The target is a DUF4314 domain-containing protein, possibly a single domain of it.

Target sequence: MKPISKERLAHLRKQYPAGARVQLLWMDDMQAPPTGTKGTVWGVDDTGSIMVQWDNGSSLNVVYGIDSCKVIDEKSREEA

Starting antibody Fv, with heavy (H:) and light (L:) chains each numbered sequentially: VH: QVQLVQSGAEVKKPGSSVKVSCKASGGTFSRSGVSWVRQAPGQGLEWMGGILTLSETTNYAQKFQGRVTITADESTSTAYMELSSLRSEDTAVYYCARPDIFTEEISVIWGQGTMVTVSS VL: DIQMTQSPSTLSASVGDRVTITCRASRDIYESLAWYQQKPGKAPKLLIYLADDLKSGVPSRFSGSGSGTEFTLTISSLQPDDFATYYCQQHESMIDWTFGGGTKVEIK

Structure prediction before any mutation:
């Protein structure tokens, strides 16, 4: 695996800003949260890993080129 | 577009083994898992096991534990499934399937299937 | 060790009918449920993932619902192309899958 380019890293940081809500699609880790687990991004590190606090308590990163997630829009959940 | 091409049909005798190959071409490959799914004639889909190709970590369905071995060769973008101690009940079409991690939805790429016939 | 129980196993319907297929998981799988369509001689085609997310390119007459242990696939108005066998599948991890027994949808 080659190092992430500065251009790709900047793009990832724009795509996954701190506070973004994401949903896990695939993770190459036996300790991964279940597919579909939601979490909140708190940053993208210098290697391009998306740092996520998952709602189930996990803090495993989404590693660029290995794992995947999608940004989600969590409308209508907040009126409690 | 990534395609999965499986090895050709096989006719085997009971008690022997079969090894089916699954080669990825036309895209990114070795960073995803590979699952193997079979389907006996007129029957449903049955997951056999899978491998995380980077770490080579395997997971097998309990029914096949001890008879199935799944491997991957990153240098050729090829996964393999070997089933030993074949019985007539193992007659089926065997599929490989790979998650596609480069989309923003769940996406799975399937091979064309490999018919394995076990008969005396 | 998850078991996926799908019903009915066979269903006869006419073009235009509303078709409902159910799937029950032996334990809580949250939303990690997919629906596949399969026609004879072909590999399965993914229709719905995460219980209710429609794959791009799949007609909007297909919809999914449910969470936890109970899930439903609905075809709002059956079309000739929809006569096929449908499978639910738990997809909690990249290499831990379980399929339901299938539902064959036949022309009445």

Structures and outcomes alike are computed rather than measured, so every verdict on binding is a prediction drawn from a modeled interface.

Were the binder to take on L:p.Leu50Tyr, the predicted result would be a large loss of binding. In CDR-L2, L:Leu50 rests against target Gln23, Thr35 and Gly36. With tyrosine, the complex cannot be modeled reliably, so there are no new contacts to inspect. A target glycine lets a partner come close to the backbone, and a long, rigid ring may not fit where leucine does. The starting design remains the parent sequence.

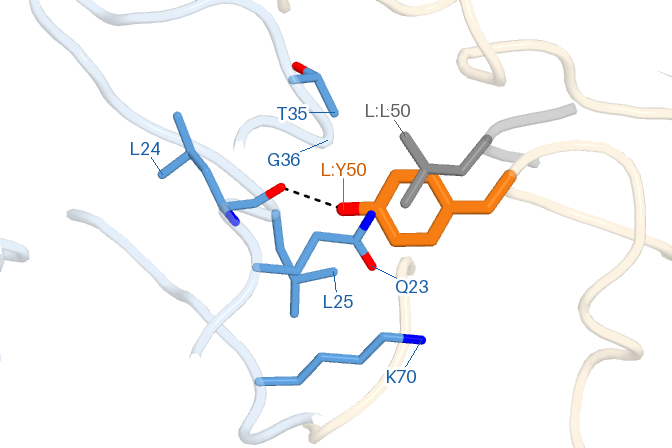
L:p.Leu50Tyr near target Gln23, Thr35 and Gly36, with the old side chain in gray, the new one in orange and target residues in blue. Each close-up shows one of several predicted models, with close polar atoms joined by dashes; the text counts only contacts that most of the models share.

The complex formed with the binder bearing H:p.Arg31Val is predicted to be about as tight as that of the parent sequence. H:Arg31, in CDR-H1, only grazes target Met1, Asp28 and Gly65. Valine just brushes Asp28, while elsewhere L:Ile95 gains contact with target Met30. Giving up both length and charge at no evident cost suggests that this position contributes little here. The mutation is not retained.

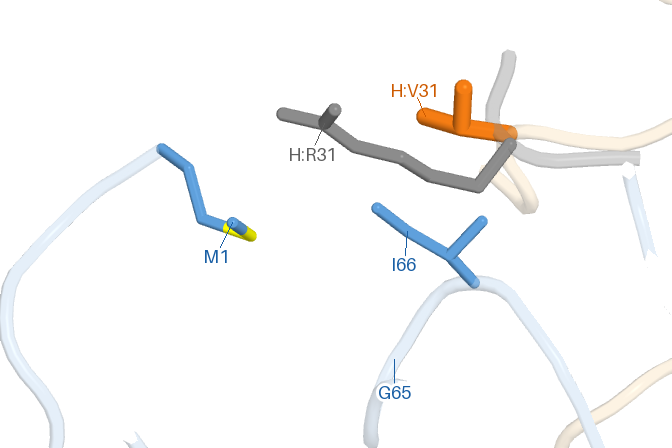
H:p.Arg31Val with target Met1, Gly65 and Ile66.

The binder is changed by H:p.Thr53Ala, and what follows is a predicted gain in binding. H:Thr53, in CDR-H2, has no consistent contact with the target. With alanine there, the backbones of both this residue and neighboring H:Leu54 form hydrogen bonds to target Asp28. Removing the branched side chain plausibly lets the loop settle with its main chain facing the aspartate. This design becomes the parent sequence.

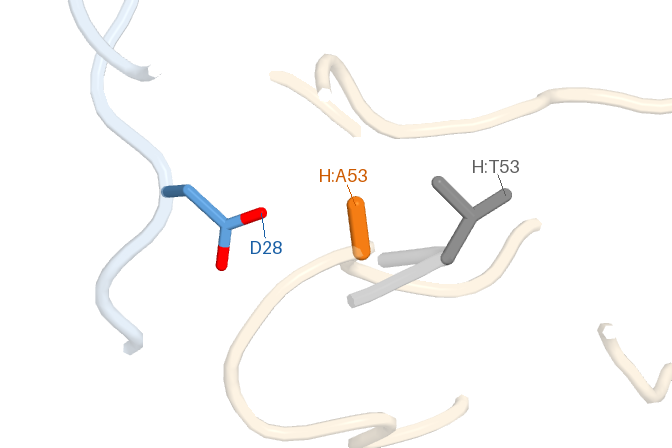
H:p.Thr53Ala with target Asp28.

With H:p.Pro99Ile applied, binding is expected to be greatly reduced. H:Pro99, near the start of CDR-H3, lies against target Trp26, and the isoleucine design yields no dependable binding mode. Proline offers a compact ring that suits an aromatic surface, and it also restrains the backbone. Isoleucine is hydrophobic but has neither feature, which may account for the loss. Proline stays.

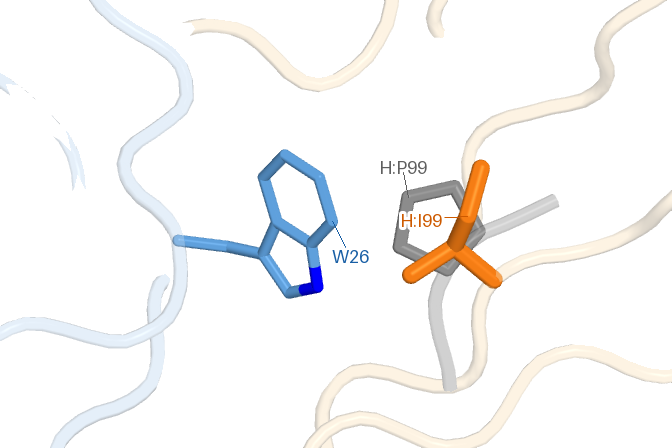
H:p.Pro99Ile with target Trp26.

For H:p.Ser107Gly, the prediction is essentially unaltered binding. This CDR-H3 position has only glancing contact with target Trp26, whether it holds serine or glycine. The serine hydroxyl therefore seems to add little to recognition, and the extra flexibility of glycine brings no apparent benefit. The parent sequence is kept.

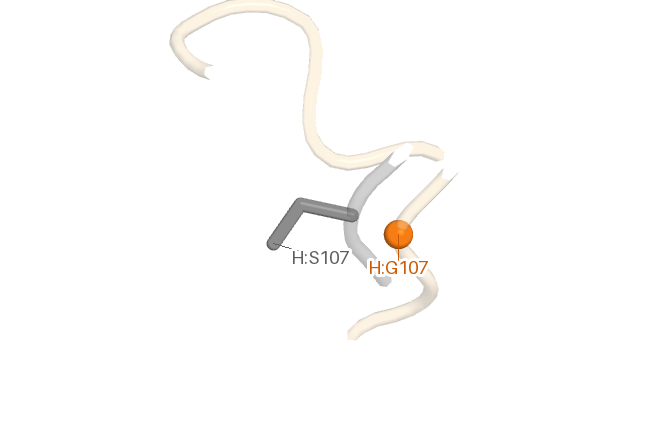
H:p.Ser107Gly, with no target residue near enough to be drawn.

After H:p.Pro99Leu, the binder is predicted to bind more loosely. Leucine still lies against target Trp26, as proline does, so the contacts alone do not explain the decline. The loss is smaller than with isoleucine, but both results suggest that a larger aliphatic side chain cannot replace the compact shape or backbone restraint of proline. The mutation is discarded.

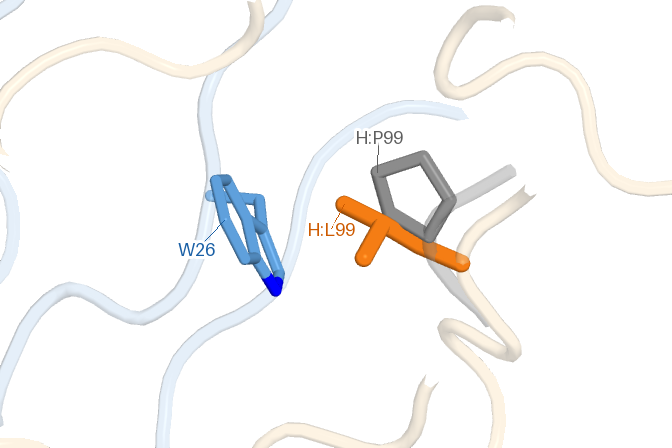
H:p.Pro99Leu with target Trp26.

Were the binder to carry H:p.Ile101Met, the predicted result would be weaker binding. In CDR-H3, H:Ile101 nestles against target Trp26, Gly65 and Ile66. Methionine keeps Trp26 and Ile66 but trades Gly65 for Asp67. A flexible, unbranched chain probably fills this space less snugly, and an aspartate is a poor partner for a nonpolar group. Isoleucine is retained.

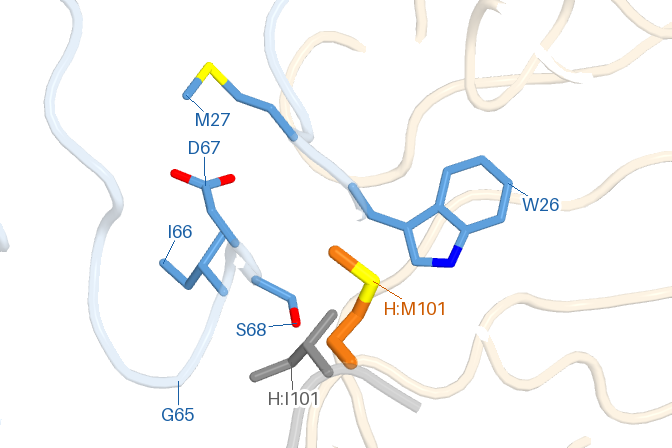
H:p.Ile101Met with target Trp26, Gly65, Ile66 and Asp67.

The complex with the binder bearing L:p.His91Ile is expected to be about as stable as that of the parent sequence. L:His91, in CDR-L3, touches target Thr35 and makes a hydrogen bond to it through its own backbone. Isoleucine preserves both interactions. A main-chain bond can survive a change of side chain, and the imidazole appears dispensable. With no gain, the mutation is set aside.

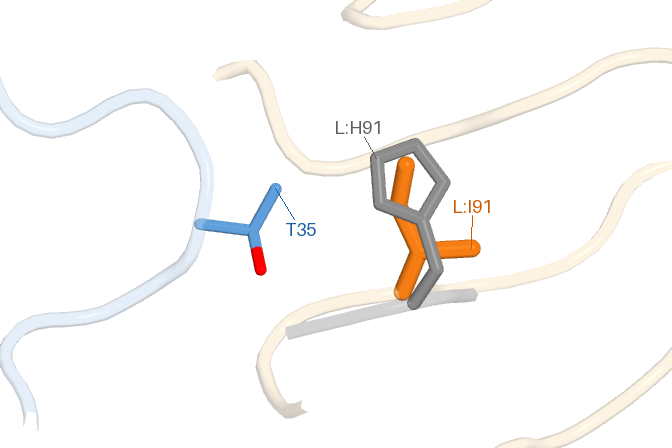
L:p.His91Ile with target Thr35.

The binder is changed by H:p.Leu52Ile, and the expected consequence is impaired binding. In the parent sequence, H:Leu52 of CDR-H2 spans target Asp28, Asp29 and Met30. Isoleucine loses Asp29, and Asp28 loses both its hydrogen bonds from the H:Ala53 and H:Leu54 backbones and its contact with L:Met94. A new bond from H:Ser32 to the backbone of target Ile66 does not compensate. Branching closer to the main chain may shift the loop out of position, and leucine stays.

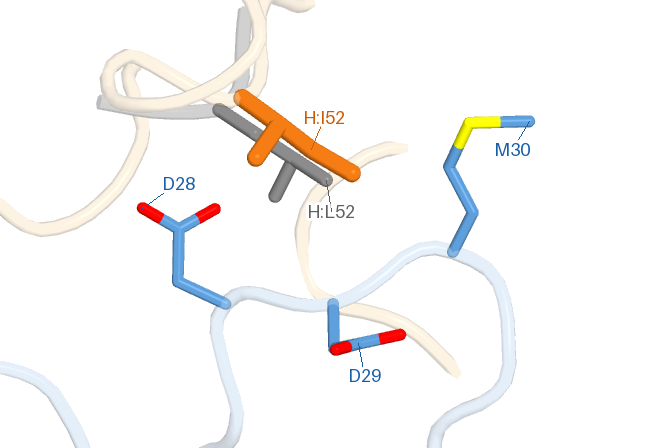
H:p.Leu52Ile with target Asp28, Asp29 and Met30.

With L:p.Tyr49His applied, binding is predicted to be much weaker. L:Tyr49 is a framework residue that only skims target Lys70, yet the histidine design has no credible modeled complex. So slight a contact does not explain so large an effect. One possibility is that tyrosine supports the adjoining CDR-L2, where L:Leu50 meets the target and L:Asp53 forms a salt bridge with Lys70. The parent sequence stands.

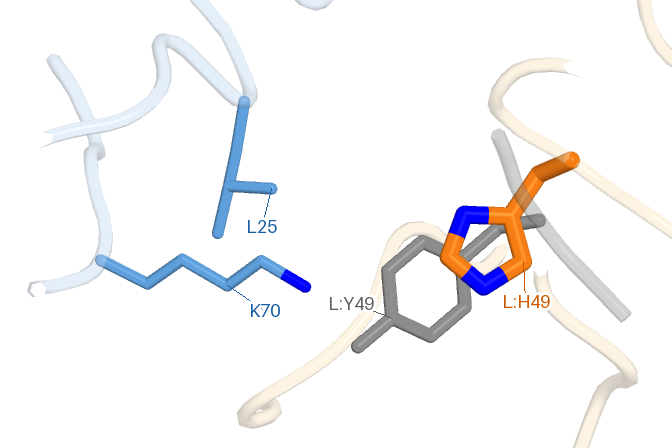
L:p.Tyr49His with target Leu25 and Lys70.

For H:p.Asp100Gly, the prediction is poorer binding. H:Asp100, in CDR-H3, is marginally in touch with target Trp26, and glycine is equally marginal against Trp26 and Ser68. The larger changes lie elsewhere. H:Phe102 gains contact with target Leu12 and a backbone hydrogen bond to Ser68, and H:Leu54 meets Asp28, but H:Ile101 leaves Trp26. Glycine may let the loop rearrange at the expense of a more valuable contact. The mutation is dropped.

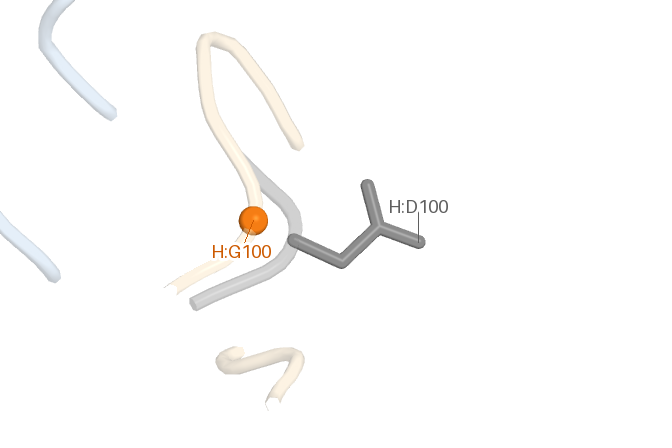
H:p.Asp100Gly, with no target residue within drawing range.

After H:p.Leu52Lys, the binder is expected to hold the target less tightly. Of leucine's partners, target Asp28, Asp29 and Met30, lysine keeps only Asp28, and it forms no salt bridge despite the nearby acids. H:Thr57 also parts from target Met30, and H:Phe102 from Gly65. Together with the isoleucine result, this suggests that the site depends on the particular shape of leucine, which is again retained.

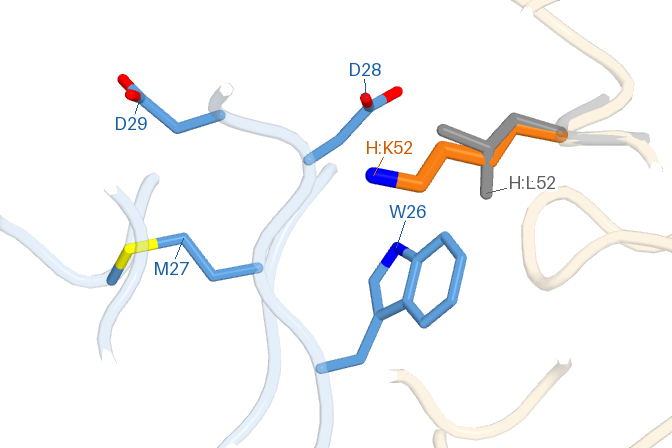
H:p.Leu52Lys with target Trp26, Met27, Asp28 and Asp29, the old binder being overlaid on the new pose.

Were the binder to acquire L:p.Ser32Leu, the predicted result would be a severe loss of binding. L:Ser32, in CDR-L1, makes a hydrogen bond to the backbone of target Thr35. With leucine, no trustworthy arrangement of the complex emerges. Its side chain cannot make that bond and probably crowds a spot suited to a small polar group. Serine stays.

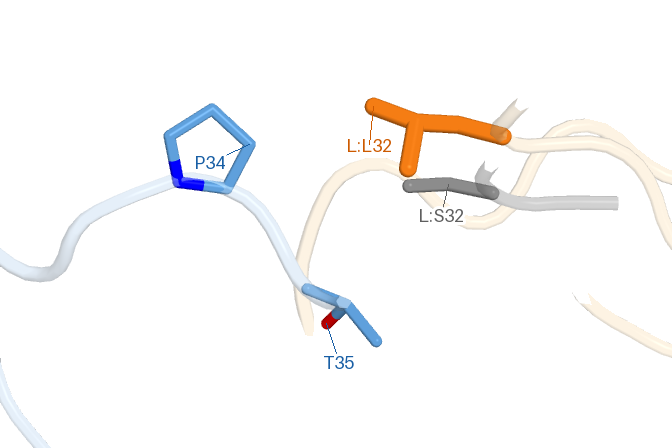
L:p.Ser32Leu with target Pro34 and Thr35.

The complex with the binder bearing H:p.Leu54Arg is predicted to be tighter than that of the parent sequence. H:Leu54, in CDR-H2, lies against target Ile66 and bonds to Asp28 through its backbone. Arginine keeps both interactions and adds salt bridges to target Asp28 and Asp67, along with packing against Asp28 and a hydrogen bond to that residue's backbone. Its aliphatic stem can apparently stand in for leucine while its charged tip reaches the acids. This design becomes the parent sequence.

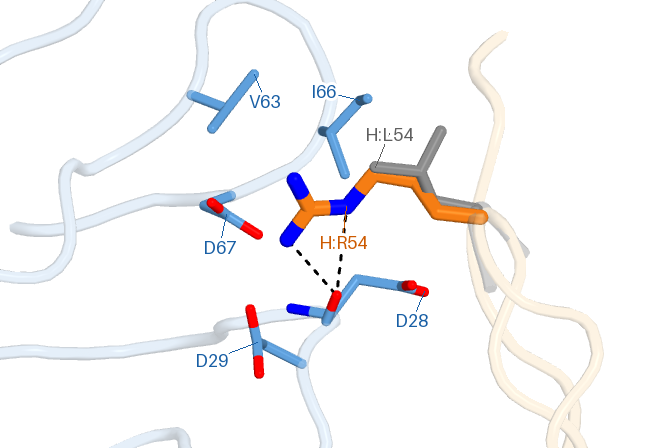
H:p.Leu54Arg with target Asp28, Asp29, Ile66 and Asp67.

The binder is changed by L:p.Met94Ala, and what follows is a predicted strengthening of binding. L:Met94, in CDR-L3, contacts target Trp26 and Asp28, whereas alanine touches only Trp26. Elsewhere, H:Ile101 gains target Ser68 and L:Ile95 gains Met30, while H:Ile106 and H:Val108 lose Trp26. This mixed exchange offers no clear explanation, though removing a long nonpolar chain from beside Asp28 may let the surfaces seat better. The mutation is carried forward.

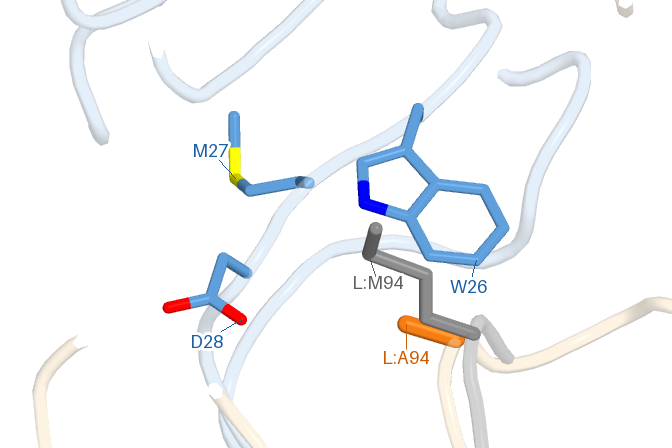
L:p.Met94Ala with target Trp26, Met27 and Asp28.

The best design overall carries H:p.Thr53Ala/H:p.Leu54Arg/L:p.Met94Ala. It is predicted to bind far better than the starting antibody, with moderate confidence in the modeled interface. In this last model H:Arg54 keeps its backbone bond to target Asp28 and its contact with Ile66, but the salt bridges are no longer evident, so their contribution is uncertain.

Final sequence: VH: QVQLVQSGAEVKKPGSSVKVSCKASGGTFSRSGVSWVRQAPGQGLEWMGGILARSETTNYAQKFQGRVTITADESTSTAYMELSSLRSEDTAVYYCARPDIFTEEISVIWGQGTMVTVSS VL: DIQMTQSPSTLSASVGDRVTITCRASRDIYESLAWYQQKPGKAPKLLIYLADDLKSGVPSRFSGSGSGTEFTLTISSLQPDDFATYYCQQHESAIDWTFGGGTKVEIK

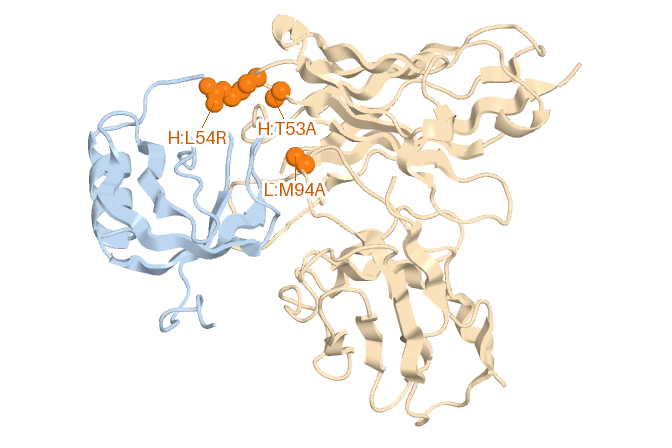
The whole final complex, with the target in pale blue, the binder in pale orange and the side chains that differ from the start as orange spheres.

The predictions favor a binder that surrounds target Trp26 with closely fitting nonpolar groups: proline at H:99, isoleucine at H:101, which also reaches Gly65 and Ile66, and a small alanine at L:94, alongside L:Trp97. Along the target loop from Asp28 to Met30, they favor leucine at H:52 for shape, alanine at H:53 to let the main chain bond to Asp28, and arginine at H:54 to lie against Ile66 with acids nearby.

Around target Thr35 and Gly36, the preference is for a small hydrogen-bonding serine at L:32 and leucine at L:50, with tyrosine kept at L:49. The backbones of L:91 and L:Glu92 also bond to Thr35. The salt bridge from L:Asp53 to target Lys70 and the hydrogen bond from H:Glu104 to target Gln15 appear in both the starting and final models, although neither binder residue is varied.

The changes tried at H:31, H:107 and L:91 make little predicted difference. The predictions argue against added bulk at L:32, L:50 and H:99, glycine at H:100, histidine at L:49, lysine at H:52, and even seemingly conservative hydrophobic swaps at H:52 and H:101.